# Designing a minibinder for SsgA

The target is sporulation protein SsgA from Amycolatopsis.

Target sequence: MSEYVLPPSGPGGGAGYSTCSHPMDFAVLCVVNGRAEVRGHFSYDSRDPYTVRAFFAQGEDDFVEWVFGRDLLADGLLRPAGHGDIRIRPSSDDHALIVIELTSPFGTAVLAAPRQALEEFLACAAEIVPFGEEHRLLDWDSELERLLAGER

Starting binder: MRRPYIYPIGPTIYRNGKPIFSRYTYYLRYYDDDGNLVDEEIARKVYNYEEDPEIIPELFDEIFFGRR

This is the structural model for those sequences.
Amino acid sequence: MSEYVLPPSGPGGGAGYSTCSHPMDFAVLCVVNGRAEVRGHFSYDSRDPYTVRAFFAQGEDDFVEWVFGRDLLADGLLRPAGHGDIRIRPSSDDHALIVIELTSPFGTAVLAAPRQALEEFLACAAEIVPFGEEHRLLDWDSELERLLAGER
Amino acid sequence: MRRPYIYPIGPTIYRNGKPIFSRYTYYLRYYDDDGNLVDEEIARKVYNYEEDPEIIPELFDEIFFGRR
Repeated sequence: MSEYVLPPSGPGGGAGYSTCSHPMDFAVLCVVNGRAEVRGHFSYDSRDPYTVRAFFAQGEDDFVEWVFGRDLLADGLLRPAGHGDIRIRPSSDDHALIVIELTSPFGTAVLAAPRQALEEFLACAAEIVPFGEEHRLLDWDSELERLLAGER
Repeated sequence: MRRPYIYPIGPTIYRNGKPIFSRYTYYLRYYDDDGNLVDEEIARKVYNYEEDPEIIPELFDEIFFGRR
């Protein structure tokens, strides 16, 4: 039984949005010693219905956040999928694992994540916003304002 | 019929709870009324550095590989 906390359902504090969060441990796959583990979690927020955020940490205050498409994650559970600096695919060696490749100017991190945890996360996210219905939650003027402001 | 949406893809590295590096691409994605992706283009690329650039590769290695 996982110790993961289920995300809240329905609006948080009357804001009219919902979130999912799912912790998981990643195994780091590298040529020298593919044994390191990284703690982290995935997060979904209905205000950004097309995206997910992955967080990777070794300590409390030092971490990496990676933003990418929810559809990319879902596709990667079924077959190799990639977009920009991210590739996701089922592990050929262990069906219970999903391989996530993260490319940066400083190197490529290749991680193995538990399939079941990713499926639970995506199921939670899909209950909030079904795939193919993300467009019903966005307003173009608000998205343009976000881009032009450079941040939230 | 197209309805562009904007979202970033890429990393942000945090030290002591503060963002010190970001490298991401904003995509404009165009969806039809049924929610199918019909086109995509890059709108903007962003690089932000807030700290000494030498610390950023060291932190990346520490986080992902546990290595110093």

All structures and binding outcomes here are computed by a model, and none is measured.

## 1. R23Y

What happens when R23Y puts an aromatic ring on the binder's second strand? Predicted binding is about the same. Tyr23 rests against target Pro105 just as Arg23 does, which suggests that either side chain can cover this loop proline. The starting design remains the incumbent.

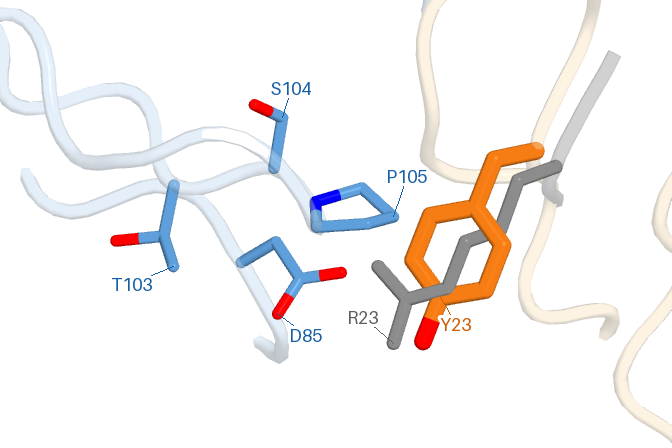
R23Y near target Asp85 and Pro105, with the old side chain gray, the new one orange and target residues blue. Here and below, any dashes link polar atoms that lie close in one sampled model; the description keeps to bonds found in a majority of the models.

## 2. G10S

How does G10S, in the binder's first strand, affect the complex? Predicted binding is far weaker. Gly10 makes a backbone hydrogen bond with target Val67, part of a pairing between binder and target strands. With Ser10, the model cannot place the binder reliably. The pairing probably leaves no room for even a small side chain here, so Gly10 stays.

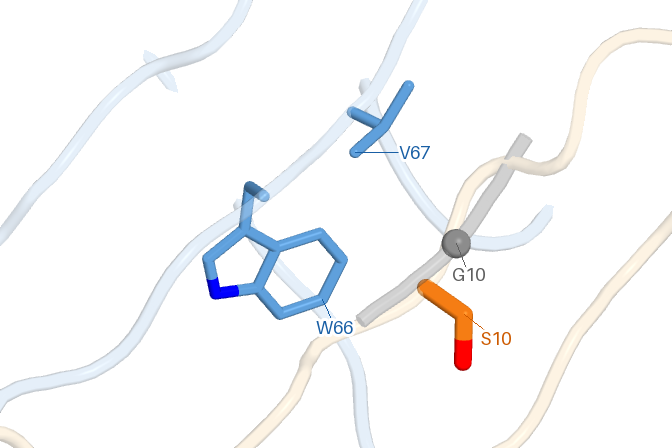
G10S beside target Trp66 and Val67.

## 3. P4A, F21Y, F60M and F64Y

What comes of combining P4A in an early loop, F21Y in the second strand, and F60M and F64Y in the helix? The variant is less likely to bind, by the model. Ala4 loses the proline's contact with target Trp140, while Tyr21 keeps target Phe106 and adds Pro105.

In the incumbent, Phe60 lies against the target's Phe106 loop, and Phe64 sits among target Phe56, Val64, Leu102, Ala109 and Leu111. Neither replacement holds a lasting contact, and the binder moves. A hydroxyl may be costly in such a greasy site, though no swap is isolated. All are dropped.

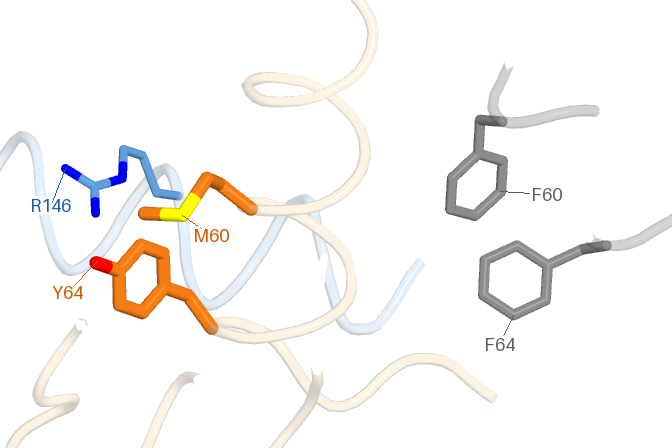
F64Y and F60M, with the old binder laid onto the new pose and target Arg146 drawn.

## 4. I9V, R23K, I55P and E58R

Where do the strand swaps I9V and R23K lead alongside the helix swaps I55P and E58R? Predicted binding is stronger. Val9 keeps target Phe68 and trades His83 for the more hydrophobic Ile86. Lys23 still covers target Pro105 and adds a salt bridge to Asp85. Binder positions 55 and 58 stay clear of the target.

Elsewhere, binder Arg2 pairs with target Asp71 and Glu134, and binder Arg29 switches from Asp71 to Asp75. The new charge pairs may help, but the credit cannot be divided. This variant becomes the incumbent.

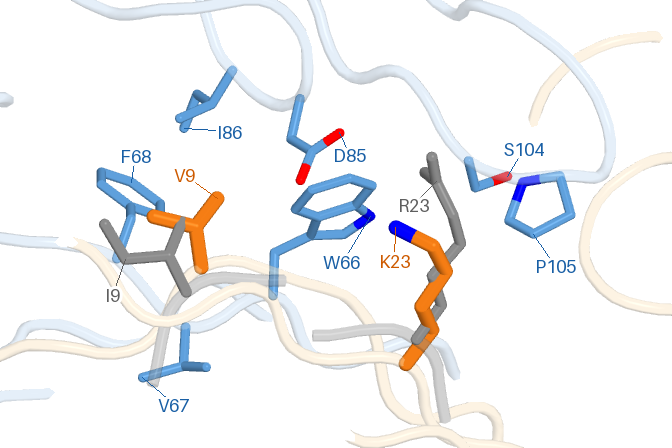
I9V and R23K with target Phe68, Asp85, Ile86 and Pro105.

## 5. V9I

What if V9I alone restores the original first-strand residue? The model gives weaker binding. Ile9 touches target Phe68 and His83, giving up Ile86. Binder Tyr7 gains hydrogen bonds, but the salt bridges from binder Arg2 and the hydrogen bond from binder Tyr5 to target Asp71 disappear. Valine seems to suit this background better, and it stays.

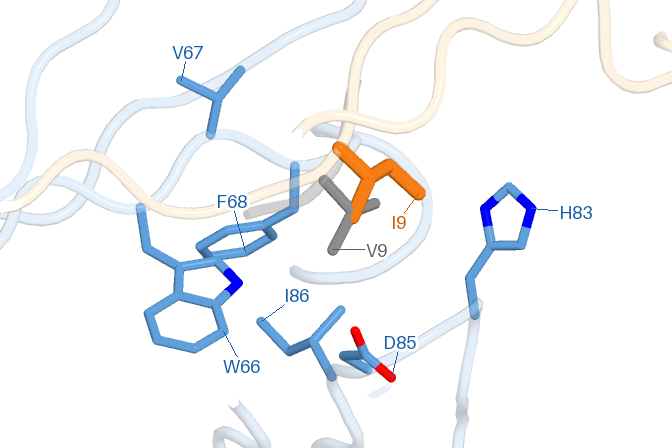
V9I near target Phe68, His83 and Ile86.

## 6. N16R, V46R, L59V and F60M

How does the binder fare with N16R in a loop, V46R in the third strand, and L59V and F60M in the helix? It is less likely to bind, by the model. Arg16 preserves the hydrogen bonds to target Asp61 and Asp62, which use the backbone. Binder positions 46 and 59 are unengaged before and after.

Met60 touches target Val64 instead of Phe106, the binder settles differently, and its Arg2 loses its salt bridges. Losing the ring-to-ring contact with Phe106 is a plausible cause, but other swaps accompany it. The incumbent stands.

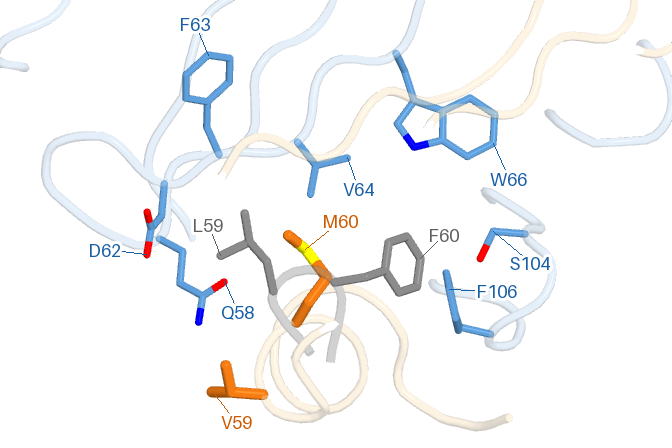
F60M and L59V near target Asp62, Val64 and Phe106.

## 7. P8V

What does P8V do in the binder's first strand? Predicted binding weakens. Pro8 nestles against target Thr51 and Val67, whereas Val8 only grazes Val67 and Phe68. Binder Arg2 and Tyr5 also let go of target Asp71, although binder Arg29 picks it up. Valine generally suits strands, but in this setting it may fit more loosely than proline. The swap is not kept.

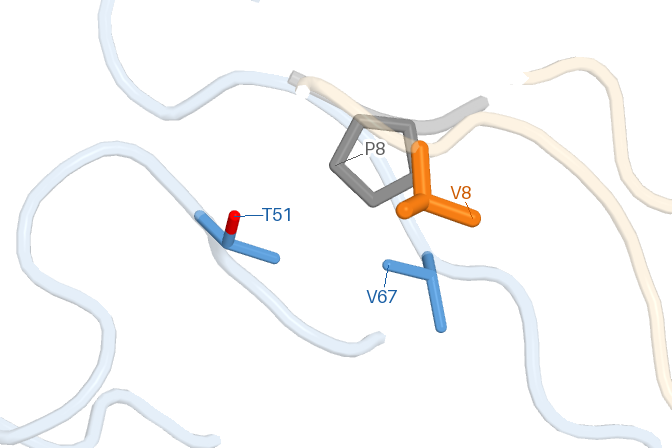
P8V beside target Thr51 and Val67.

## 8. P8V, V9I and P57K

And if P8V and V9I come together, joined by P57K in the helix? This variant is more likely to bind, by the model, and becomes the incumbent. Val8 again brushes target Val67 and Phe68, Ile9 trades Ile86 for His83, and Lys57 keeps the proline's contact with target Phe106. The backbone of binder Ile63 regains a hydrogen bond to target Gln58.

Each strand swap hurts the prediction alone, so either they cooperate or Lys57 outweighs them. Replacing proline could steady the helix, but P57K is not tested separately.

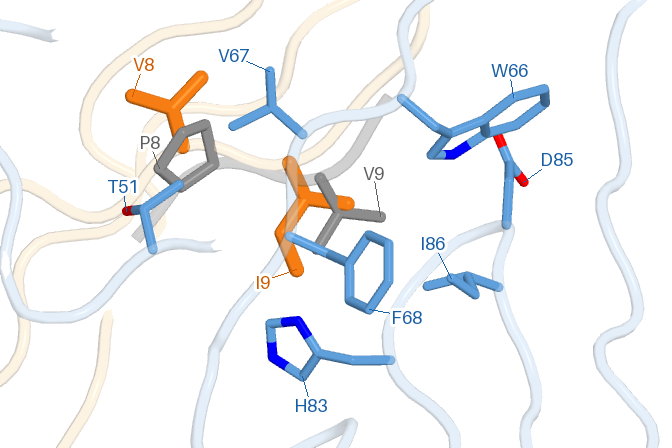
V9I and P8V with target Thr51, Val67, Phe68 and His83.

## 9. K23R

Does K23R, exchanging one positive side chain for another, matter in the second strand? It does: predicted binding is weaker. Arg23 retains the salt bridge to target Asp85 and the contact with Pro105, and even adds a hydrogen bond to the Thr103 backbone. Farther away, binder Ile6 loses target Leu147. The local contacts do not explain the decline. Lys23 stays.

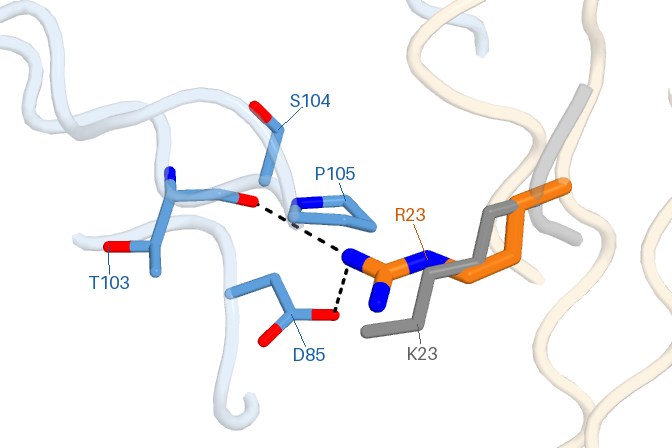
K23R with target Asp85, Thr103 and Pro105.

## 10. T12H, G17I, E40L and F65M

What follows from T12H in the first strand, G17I in the next loop, E40L in the third strand and F65M in the helix? By the model, the variant is far less likely to bind, and no dependable arrangement emerges.

In the incumbent, Thr12 and Gly17 pair their backbones with target Glu65 and Asp61, Glu40 hydrogen-bonds to target His83, and Phe65 covers target Val28 and Ala109. Branched isoleucine may be unable to follow the glycine's turn, but any of these swaps could be responsible. None is kept.

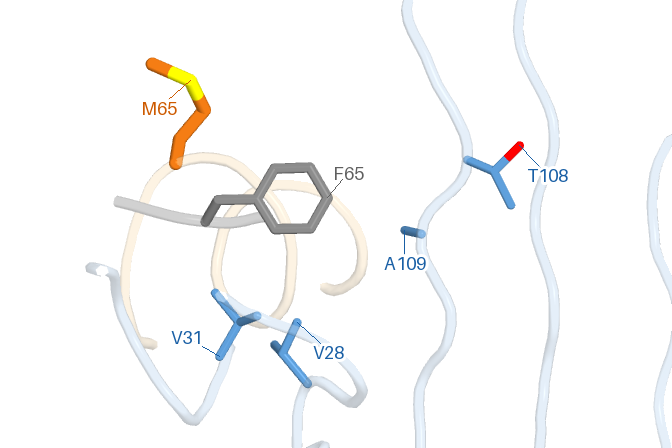
F65M near target Val28 and Ala109, with the variant laid onto the earlier design's pose.

## 11. Y5K, E40I, Y47F and I63F

How do the strand swaps Y5K, E40I and Y47F work with I63F in the helix? Binding is predicted to be much weaker. Lys5 keeps target Tyr50 and gains a salt bridge to Asp71, but abandons Leu138 and Trp140. Ile40 cannot make the hydrogen bond to target His83, and Phe47 moves from target Pro105 to Val5.

Binder Ile63 fits against target Phe56, Phe63 and Val64, while its replacement reaches only Ala57 and Gln58. The ring may be too bulky for that spot, though the blame cannot be assigned. The incumbent is unchanged.

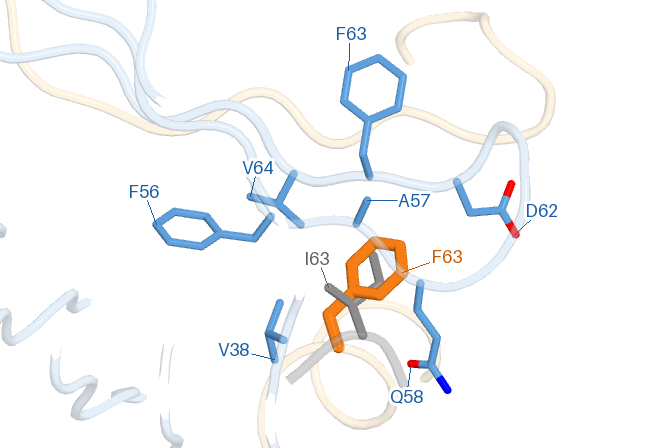
I63F near target Phe56, Ala57, Gln58, Phe63 and Val64.

## 12. E62D

What is the effect of shortening an acidic helix residue with E62D? Predicted binding hardly changes. Both side chains only skim target Gln58 and carry the same charge, so the interface probably has little to notice. Glu62 remains.

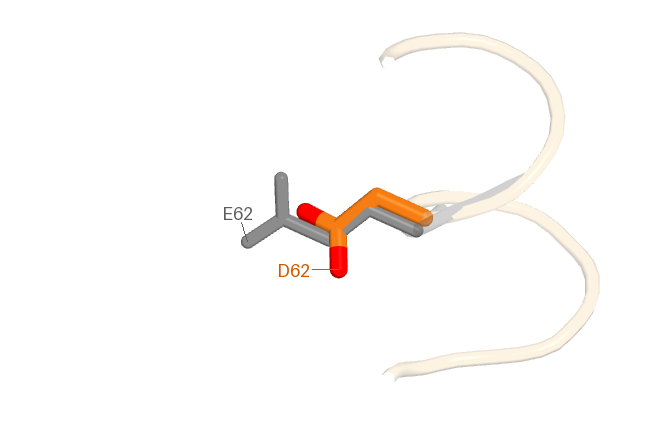
E62D, with no target residue close enough to be drawn.

## 13. Y7R

What if Y7R puts a positive charge in the first strand? The binder is less likely to bind, by the model. Tyr7 lies against target Gly69 and hydrogen-bonds to its backbone, while Arg7 makes only glancing contact with Thr51, Phe68 and Gly69. Binder Ile9 also loses target Phe68, and binder Ile6 loses Leu147. The flat ring probably helps seat this stretch of strand, and Tyr7 is retained.

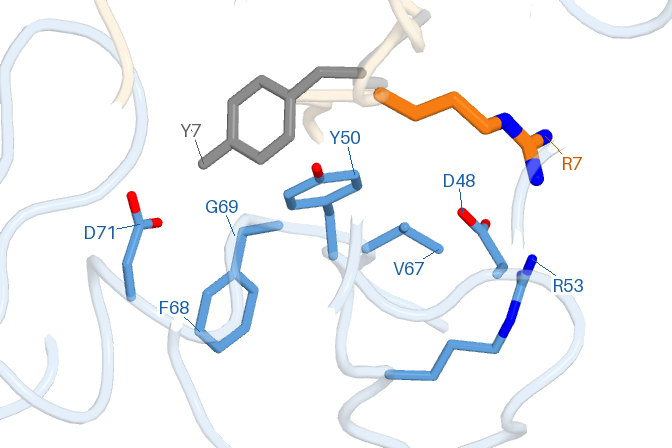
Y7R near target Phe68, Gly69 and Asp71.

## 14. R3P, P11M and Y47R

How does the complex respond to R3P near the binder's start, P11M in the first strand and Y47R in the third? Modelled binding stays about level. Pro3 gives up the arginine's contact with target Trp140 and its salt bridge to Asp141. Met11 still meets target Trp66, and Arg47 still meets target Pro105. These positions may be tolerant, or the effects may cancel. The incumbent carries on.

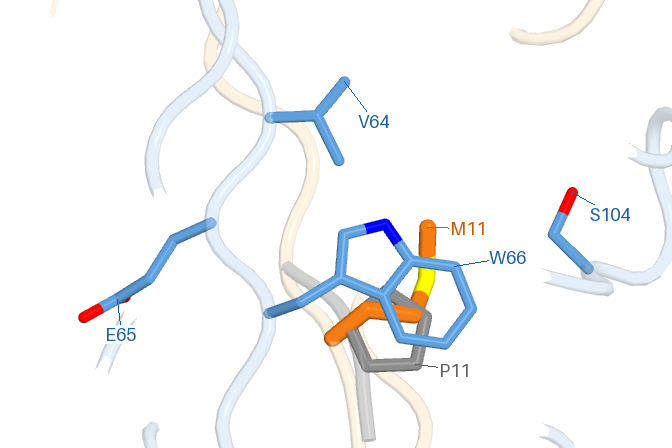
P11M near target Val64, Glu65 and Trp66.

## 15. P55I

What does P55I, a return to the starting helix residue, bring? Predicted binding grows stronger. Neither side chain engages the target, but binder Tyr49 now reaches target Phe106. The benefit is presumably indirect, perhaps because isoleucine restores a backbone NH and helps position the helix. This variant is the new incumbent.

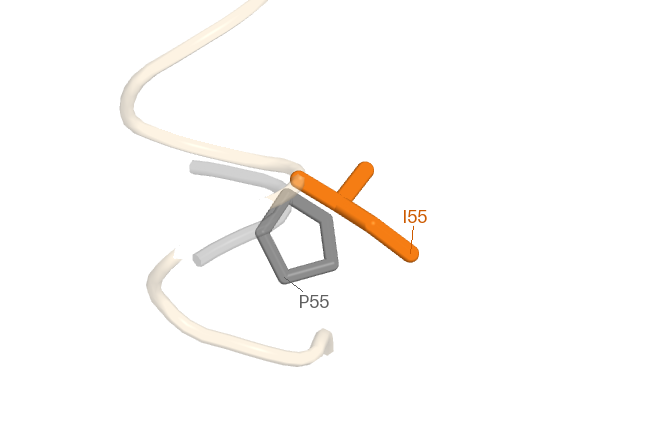
P55I, with no target residue near enough to show.

## 16. R58E

What about reversing a charge on the helix with R58E? The variant is more likely to bind, by the model, and takes over as incumbent. Position 58 stays out of contact, yet binder Tyr5 gains a hydrogen bond to target Asp71, Tyr7 replaces Glu40 as the binder's hydrogen-bond partner for target His83, and binder Ile9 trades His83 for Leu72. The contacts do not show how so distant a swap causes this.

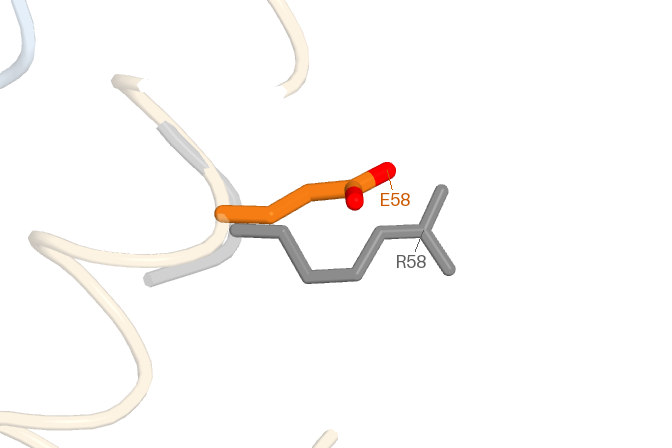
R58E, with no target residue within drawing range.

## What the predictions favor

The last incumbent is the best design overall. Its predicted binding is far stronger than the starting binder's, and the model is confident in its interface. After the reversals, only P8V, R23K and P57K distinguish it from the start.

Final binder: MRRPYIYVIGPTIYRNGKPIFSKYTYYLRYYDDDGNLVDEEIARKVYNYEEDPEIIKELFDEIFFGRR

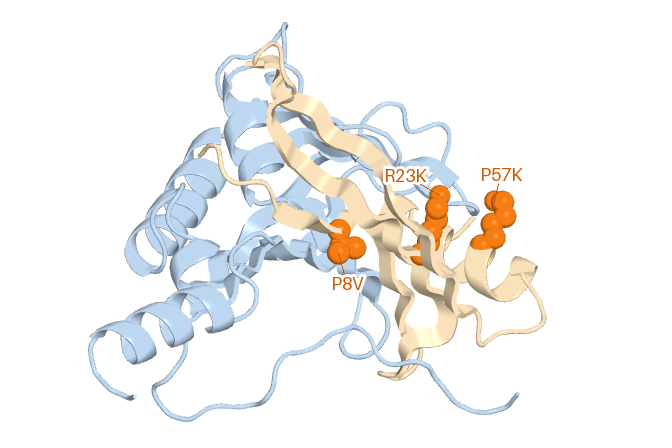
The final complex, with the target pale blue, the binder pale orange and side chains that differ from the start as orange spheres.

The predictions favor a binder strand that pairs with the target's edge, through binder Gly10, Thr12 and Tyr14 opposite target Val67, Glu65 and Phe63. Position 10 appears to need glycine. Nearby, they favor Tyr7 against target Gly69 and His83, and an aliphatic residue at binder position 9 against target Phe68, best chosen together with positions 8 and 57.

On the helix, the favored designs use Phe60 against target Phe106, with Ile63, Phe64 and Phe65 covering the hydrophobic surface around target Phe56, Val64, Ala109 and Val28, although these residues are only swapped in groups. At the rim, binder Lys23 and Arg29 complement target Asp85 and Asp75. Away from the target, isoleucine at binder position 55 and glutamate at 58 are preferred.

The predictions argue against serine at binder position 10, arginine at 7 or in place of Lys23, proline at 55 and, more tentatively, disturbing the Gly17 turn or the helix's hydrophobic face.